# Fitting a minibinder to the hydrophobic face of a PRELI/MSF1 domain

The surface this binder covers is largely hydrophobic, built from aromatic and aliphatic side chains on helices, strands and loops, with lysine and arginine adding positive charge. It belongs to a PRELI/MSF1 domain-containing protein from Mycosphaerellaceae, and the sequence shown may be one domain of that protein.

Target: MKFFSSEHQFDYSWEEVSTNNWRKYSQWNDQAEHVLGVDTLSRSIHPETGILRTERLITCHQTAPQWVKRFLGAGDTSYVYEVSYVDPRAKKVTMCSQNMTFSELLSVQETCVYRPGKTQGKTTFEQHAKIIALCGGWQKIKNSIEEFSVERFKANAAKGREGFERVLAISREVFAEERKKRVMAA

Starting minibinder, 67 residues: MELPKPKGITFRVSFPDDEDFELPIPFDEDETEEEREEIVKIVLLLLFAAFFANGNFNKDFTISFSQ

Predicted starting complex, target first:
Amino acid sequence: MKFFSSEHQFDYSWEEVSTNNWRKYSQWNDQAEHVLGVDTLSRSIHPETGILRTERLITCHQTAPQWVKRFLGAGDTSYVYEVSYVDPRAKKVTMCSQNMTFSELLSVQETCVYRPGKTQGKTTFEQHAKIIALCGGWQKIKNSIEEFSVERFKANAAKGREGFERVLAISREVFAEERKKRVMAA
Amino acid sequence: MELPKPKGITFRVSFPDDEDFELPIPFDEDETEEEREEIVKIVLLLLFAAFFANGNFNKDFTISFSQ
Repeated sequence: MKFFSSEHQFDYSWEEVSTNNWRKYSQWNDQAEHVLGVDTLSRSIHPETGILRTERLITCHQTAPQWVKRFLGAGDTSYVYEVSYVDPRAKKVTMCSQNMTFSELLSVQETCVYRPGKTQGKTTFEQHAKIIALCGGWQKIKNSIEEFSVERFKANAAKGREGFERVLAISREVFAEERKKRVMAA
Repeated sequence: MELPKPKGITFRVSFPDDEDFELPIPFDEDETEEEREEIVKIVLLLLFAAFFANGNFNKDFTISFSQ
């Protein structure tokens, strides 16, 4: 198995980040064009802790040559299962995802954690992935496939951060417009 | 004329907007030609599964291989 870990800081408050996390697959995110649909499977609030738990199914468009799709017996879509936890008391958002498409061949498990940064108005983002290739009797290719998958995960993670930065920037502009309208109406 | 036996196969994944990725797979001395063909099929399967499993953003890529 192979692991990926990274840390990033957003120059946005945890309140801004936690509020906008639901928009990361929206049309505000110019890096999420491959996302065809997001379905909420369940949502509940733990009565004692107040933690919001949400399960989502994410449907993605995947580009591959037609001969590849025919060889794999695959369509043009893939599915990712996501569970998220928003803990307003601890100021923590945790997002866990797992590929559903081809999970019998390759497992990609991701955990993202958003917490307040060391300074006010900032948010720390931690990202962890665990990648396991299920190669049957061909163990010699396992490390190579896992390494390739880690490199692709790293590249996609950078695009994911860029897209969420865009969501946060748009949100801040929208809130600034709303404040101006309220002041003018007063 | 006797040609050198290949020591392995290298898969190259090419992207229009990113660096190429090379994946060298050595052949073991005790592998049959049929086993080597199966390795190629399994590697191709797993490379494409990695794109699907990772939710890759790349619209275009090509896979080629050489010995």

Nothing here is measured: every structure and outcome is a computational prediction.

The binder's helix makes most of the contacts, reaching target V68, F71 and L72, target F102 and L105, and the target stretch from W138 to N156. Binder strands lie along that stretch too, while binder D18 and E31 form salt bridges with target R152 and K140, respectively. A script picks the mutations, which are always in the binder. Each design is built from, and compared with, the best design so far.

## The binder helix and its flanking loops

L47P+F48Y underperforms the starting design in silico. Binder L47 rests against target I145 and F148, whereas proline keeps only F148. Tyrosine at 48 stays on target V68 but trades L72 for A64 and P65, and contacts with target I141 and L105 are lost elsewhere. Proline cannot donate a helical hydrogen bond, so it is a plausible culprit, though the tyrosine may contribute.

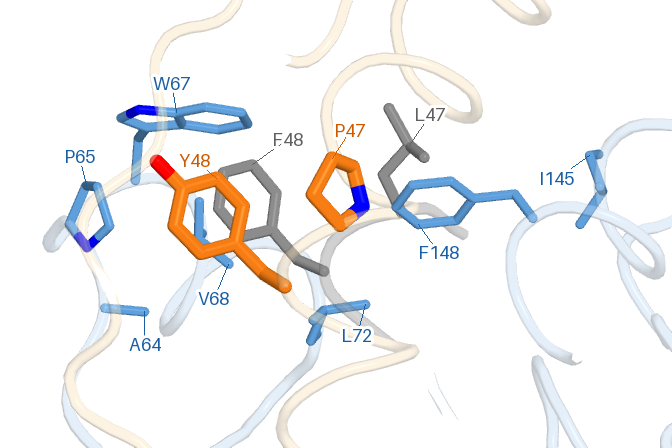
L47P+F48Y near target A64, P65, V68, L72, I145 and F148, with old side chains in gray, new ones in orange and target residues in blue. Here and below, any dashes link polar atoms that lie close in one sampled model; a bond that most other predictions lack is treated as absent in the text.

F27Q+G55E is computed to be unfavorable. Binder F27 only grazes target K140, and glutamine finds no lasting partner. Glutamate at 55 reaches farther than glycine, hydrogen bonding to target Y25 and touching V80, but it lands near target E82 and E110. Repulsion between these acids may outweigh the added contacts.

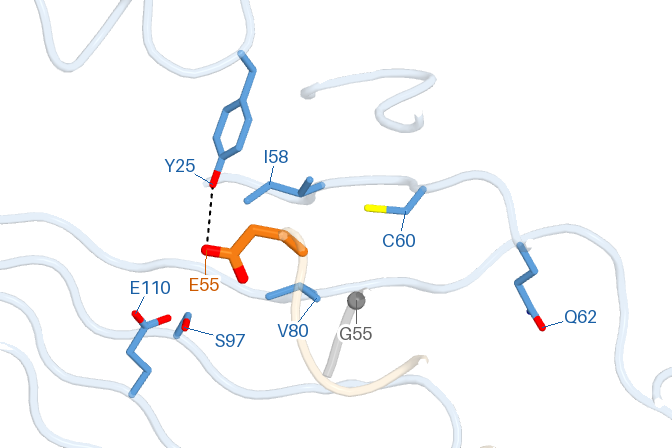
G55E among target Y25, Q62, V80 and E110.

L23E+A49Y is far inferior by the score. Originally, binder L23 lies against target S144, and binder A49 against target F102 and L105. The mutant cannot be placed reliably on the target, so there are no new contacts to read. A charge on the contacting strand, or a large ring where a methyl group fits, could each be disruptive.

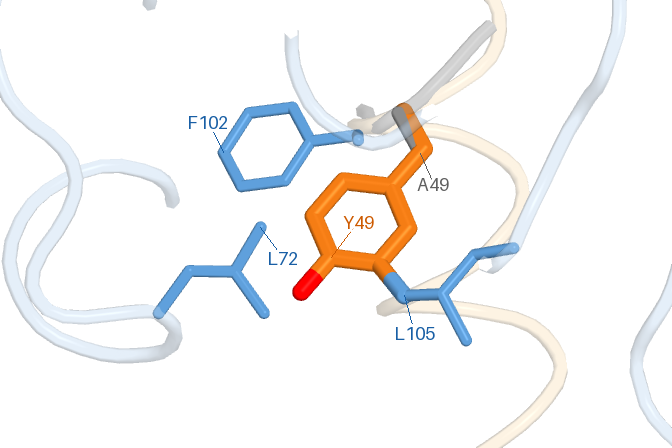
A49Y with target L72, F102 and L105.

## The binder strands along the target helix

With F15K+F61L, the design underperforms in silico. The ring of binder F15 lies against target R152, and lysine replaces that contact with a neighboring positive charge, a likely source of repulsion. Position 61 goes from no stable contact to a faint touch on target P65. Binder L23 also loses target S144.

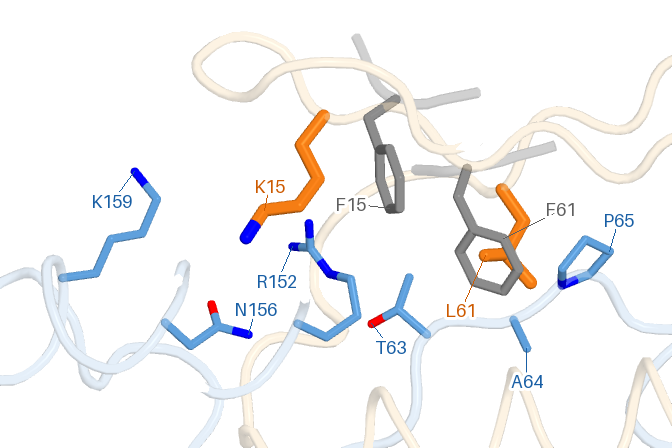
F15K+F61L with target P65, R152, N156 and K159.

I25R+K59D is computed to be strongly unfavorable. Binder I25 covers target I141 in the starting design, while binder K59 merely brushes target T63. No dependable arrangement emerges for the mutant complex. Arginine may be a poor partner for a hydrophobic isoleucine, but the contacts cannot confirm it.

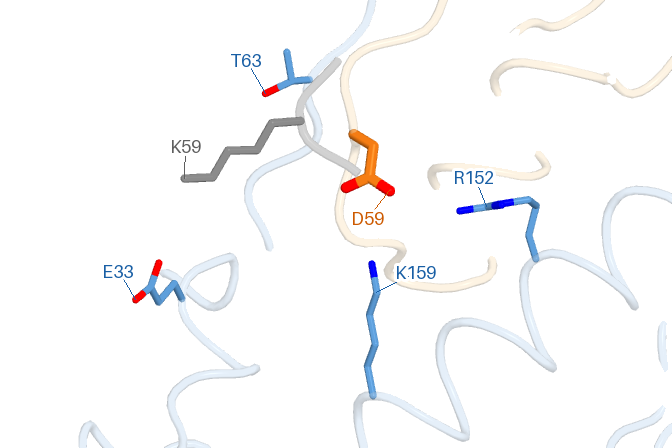
K59D with target E33, T63, R152 and K159.

F21Q+F48M outperforms the starting design in silico and becomes the best design so far. Binder F21 touches target F148 and E151. Glutamine stays against F148 and adds hydrogen bonds to its backbone and to target R152, suggesting that this spot suits a polar group. Methionine at 48 meets target V68 and L72 just as phenylalanine does, with a more flexible chain. Binder L23 also gains target F148, and binder D28 forms a salt bridge with target K140. Either mutation could be responsible, and both carry forward.

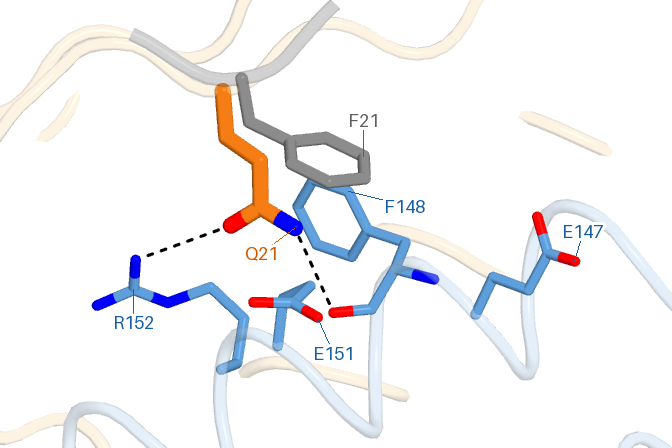
F21Q beside target E147, F148, E151 and R152.

## Around target F148

E35F+L47W underperforms by a wide margin in silico. Position 35 contacts target W138 before and after. Tryptophan at 47, however, leaves target F148 for Q62, A64, P65, V68 and F102, and the binder shifts on the target. Binder I39, V43 and L45 lose target W138, I141 and L72, respectively. The indole may be too large for the space leucine occupies.

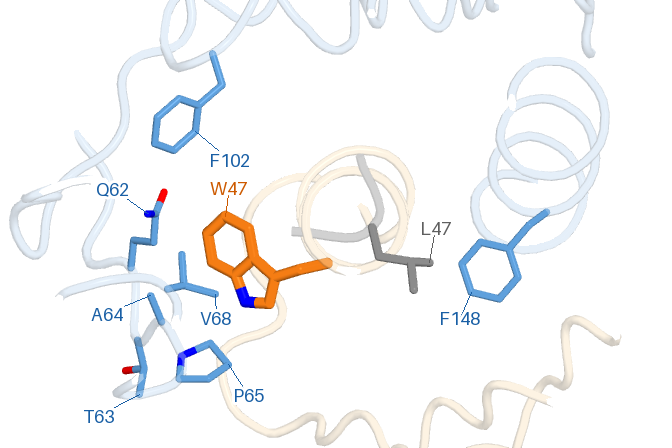
L47W with target Q62, A64, P65, V68, F102 and F148.

By the score, Q21E+E31Q is inferior. Glutamate at 21 keeps target F148 and forms a salt bridge with target R152, but lacks glutamine's hydrogen bond to the F148 backbone. Neutralizing binder E31 removes its salt bridge with target K140, and the backbone of binder P26 loses that lysine too. The new ion pair apparently fails to repay these losses.

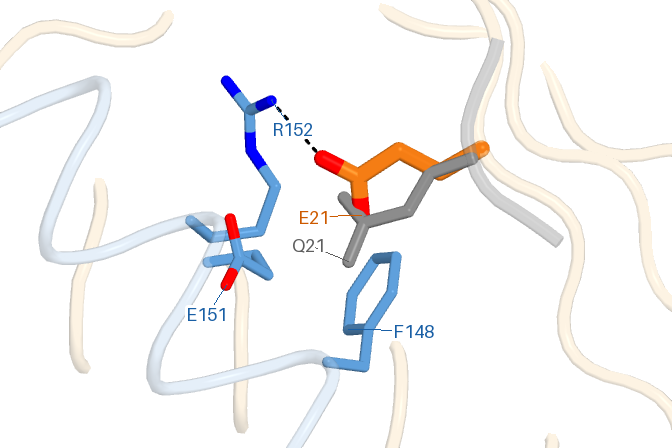
Q21E beside target F148, E151 and R152.

The pair Q21V+L45V is computed to be unfavorable. Valine at 21 still touches target F148 but cannot make glutamine's side-chain hydrogen bonds. At 45, valine keeps target L72 and exchanges L105 for F71. The missing polar contacts may matter, as may valine's shorter reach and weaker preference for helices.

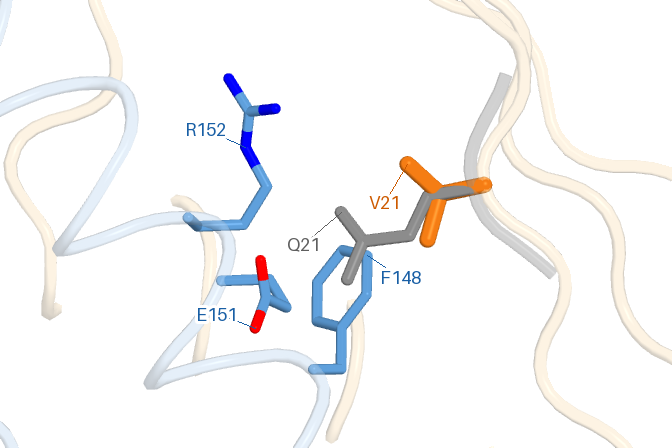
Q21V beside target F148, E151 and R152.

## The ends of the binder helix and nearby loops

F52A+N56D is superior by the score, and both mutations join the best design so far. Alanine at 52 gives up phenylalanine's close contact with target Q62, T101 and F102, leaving only light touches. Binder N56 just skims target Q62, whereas aspartate bonds to it through the backbone, forms a salt bridge with target R152 and hydrogen bonds to target N156. Charge complementarity is an appealing explanation, although removing the ring may also help the loop settle.

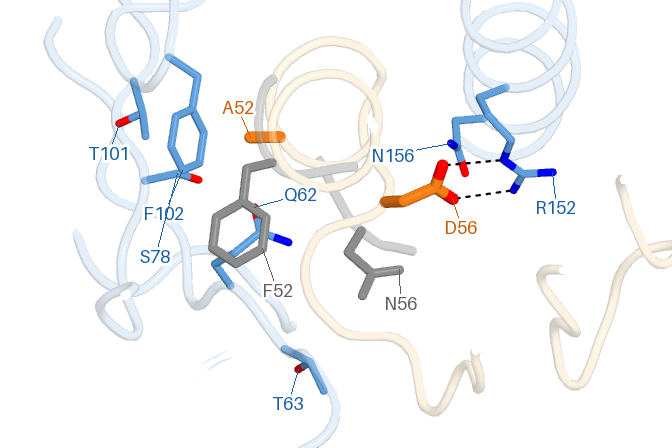
F52A+N56D among target Q62, T101, F102, R152 and N156.

In silico, D18L+I39M underperforms. Binder D18 forms salt bridges with target R152 and K159, which leucine hardly reaches. Methionine at 39 keeps target W138 and adds I141. The lost charge pairing probably costs more than the extra hydrophobic contact returns.

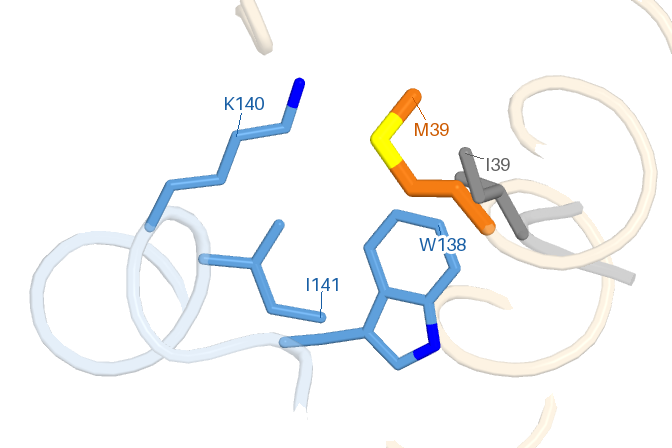
I39M next to target W138, K140 and I141.

A53L+I63V comes out inferior by the score. Binder A53 sits against target N99 and V108. Leucine keeps V108 but leaves N99 for target V80, S97, Q98 and Q109, while binder A50 loses target F148 and binder N54 loses target S149. This suggests that the longer side chain nudges the helix out of place. Position 63 changes modestly, from grazing target W67 and V68 to resting on W67.

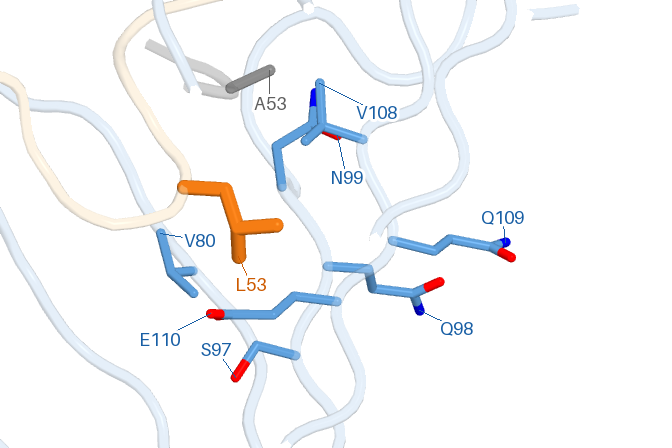
A53L among target V80, S97, Q98, N99, V108 and Q109.

V43T+A53V is computed to be favorable and becomes the best design so far. Valine at 53 retains target N99 and V108 and adds L106, so it may fill a space that leucine overfills. Threonine at 43 has only a faint version of valine's contact with target I141, while binder I42 moves from target W138 to I141. Binder Q21 loses its hydrogen bond to the target F148 backbone, so that bond seems dispensable. The gain cannot be assigned to either mutation alone.

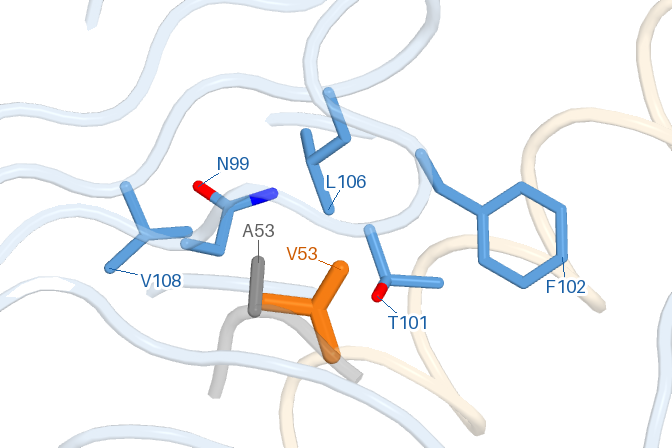
A53V among target N99, F102, L106 and V108.

## Around the target loop from Q62 to P65

M48F+D56N, which restores two starting residues, underperforms in silico. Binder M48 contacts target V68 and L72. Phenylalanine keeps L72, drops V68 and spreads over target Q62, A64, K69, A74 and F102. Asparagine at 56 hydrogen bonds to target H61 and Q62 in place of aspartate's links to target R152 and N156. Broader contact does not ensure a better design, and the lost salt bridge may be why, though the two reversions are not separated.

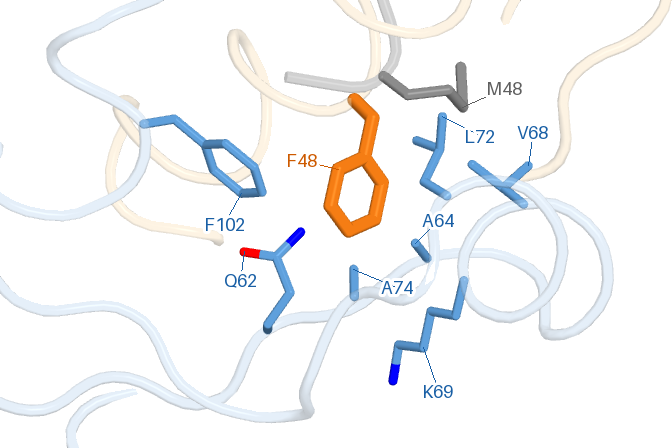
M48F among target Q62, A64, V68, K69, L72 and F102.

E35D+F57V is inferior by the score. Either acid at 35 touches target W138. Binder F57 covers target A64, P65 and V68, whereas valine turns to target H34 and Q62 and makes backbone hydrogen bonds with target T63. Binder L45 also loses target F71, and binder A49 loses target L105. Uncovering these hydrophobic patches plausibly outweighs the new bonds.

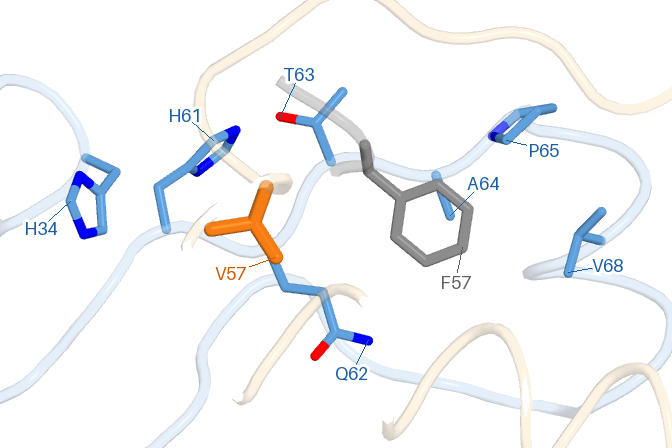
F57V with target H34, Q62, T63, A64, P65 and V68.

## The whole interface

The best design overall carries F21Q+V43T+F48M+F52A+A53V+N56D. It is far superior to the start by the score, and its interface is predicted with confidence.

Final design: MELPKPKGITFRVSFPDDEDQELPIPFDEDETEEEREEIVKITLLLLMAAFAVNGDFNKDFTISFSQ

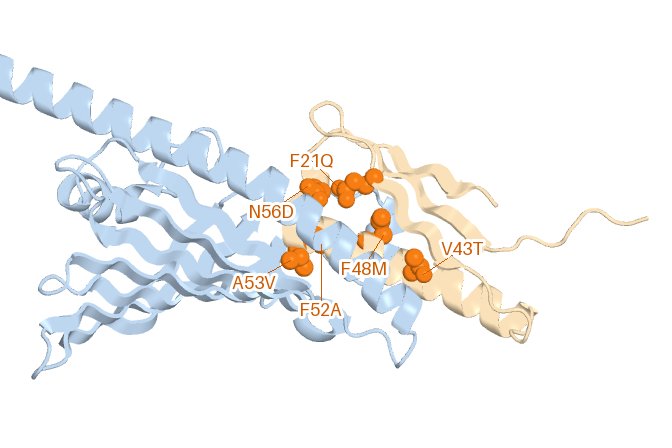
The final complex, with the target in pale blue, the binder in pale orange and side chains that differ from the start as orange spheres.

Because the mutations come in pairs, preferences at single positions are inferences. The predictions favor a hydrophobic binder helix with carefully sized side chains: leucines at 45, 46 and 47 against target L72, L105, I145 and F148, methionine at 48, alanines at 49 and 52, and valine at 53. Outside the helix, they favor nonpolar residues at binder 23 and 25, phenylalanines at 15 and 57, and a neutral, polar glutamine at 21.

Around this core, the predictions favor acids facing the target's basic residues, with binder D18 and D56 at target R152, D18 also at target K159, and binder D28 and E31 at target K140. They disfavor proline or tryptophan at 47, bulky residues at 49 and 53, and charges at 23 and 25. They also argue against placing like charges together, as with lysine at binder 15 or glutamate at binder 55.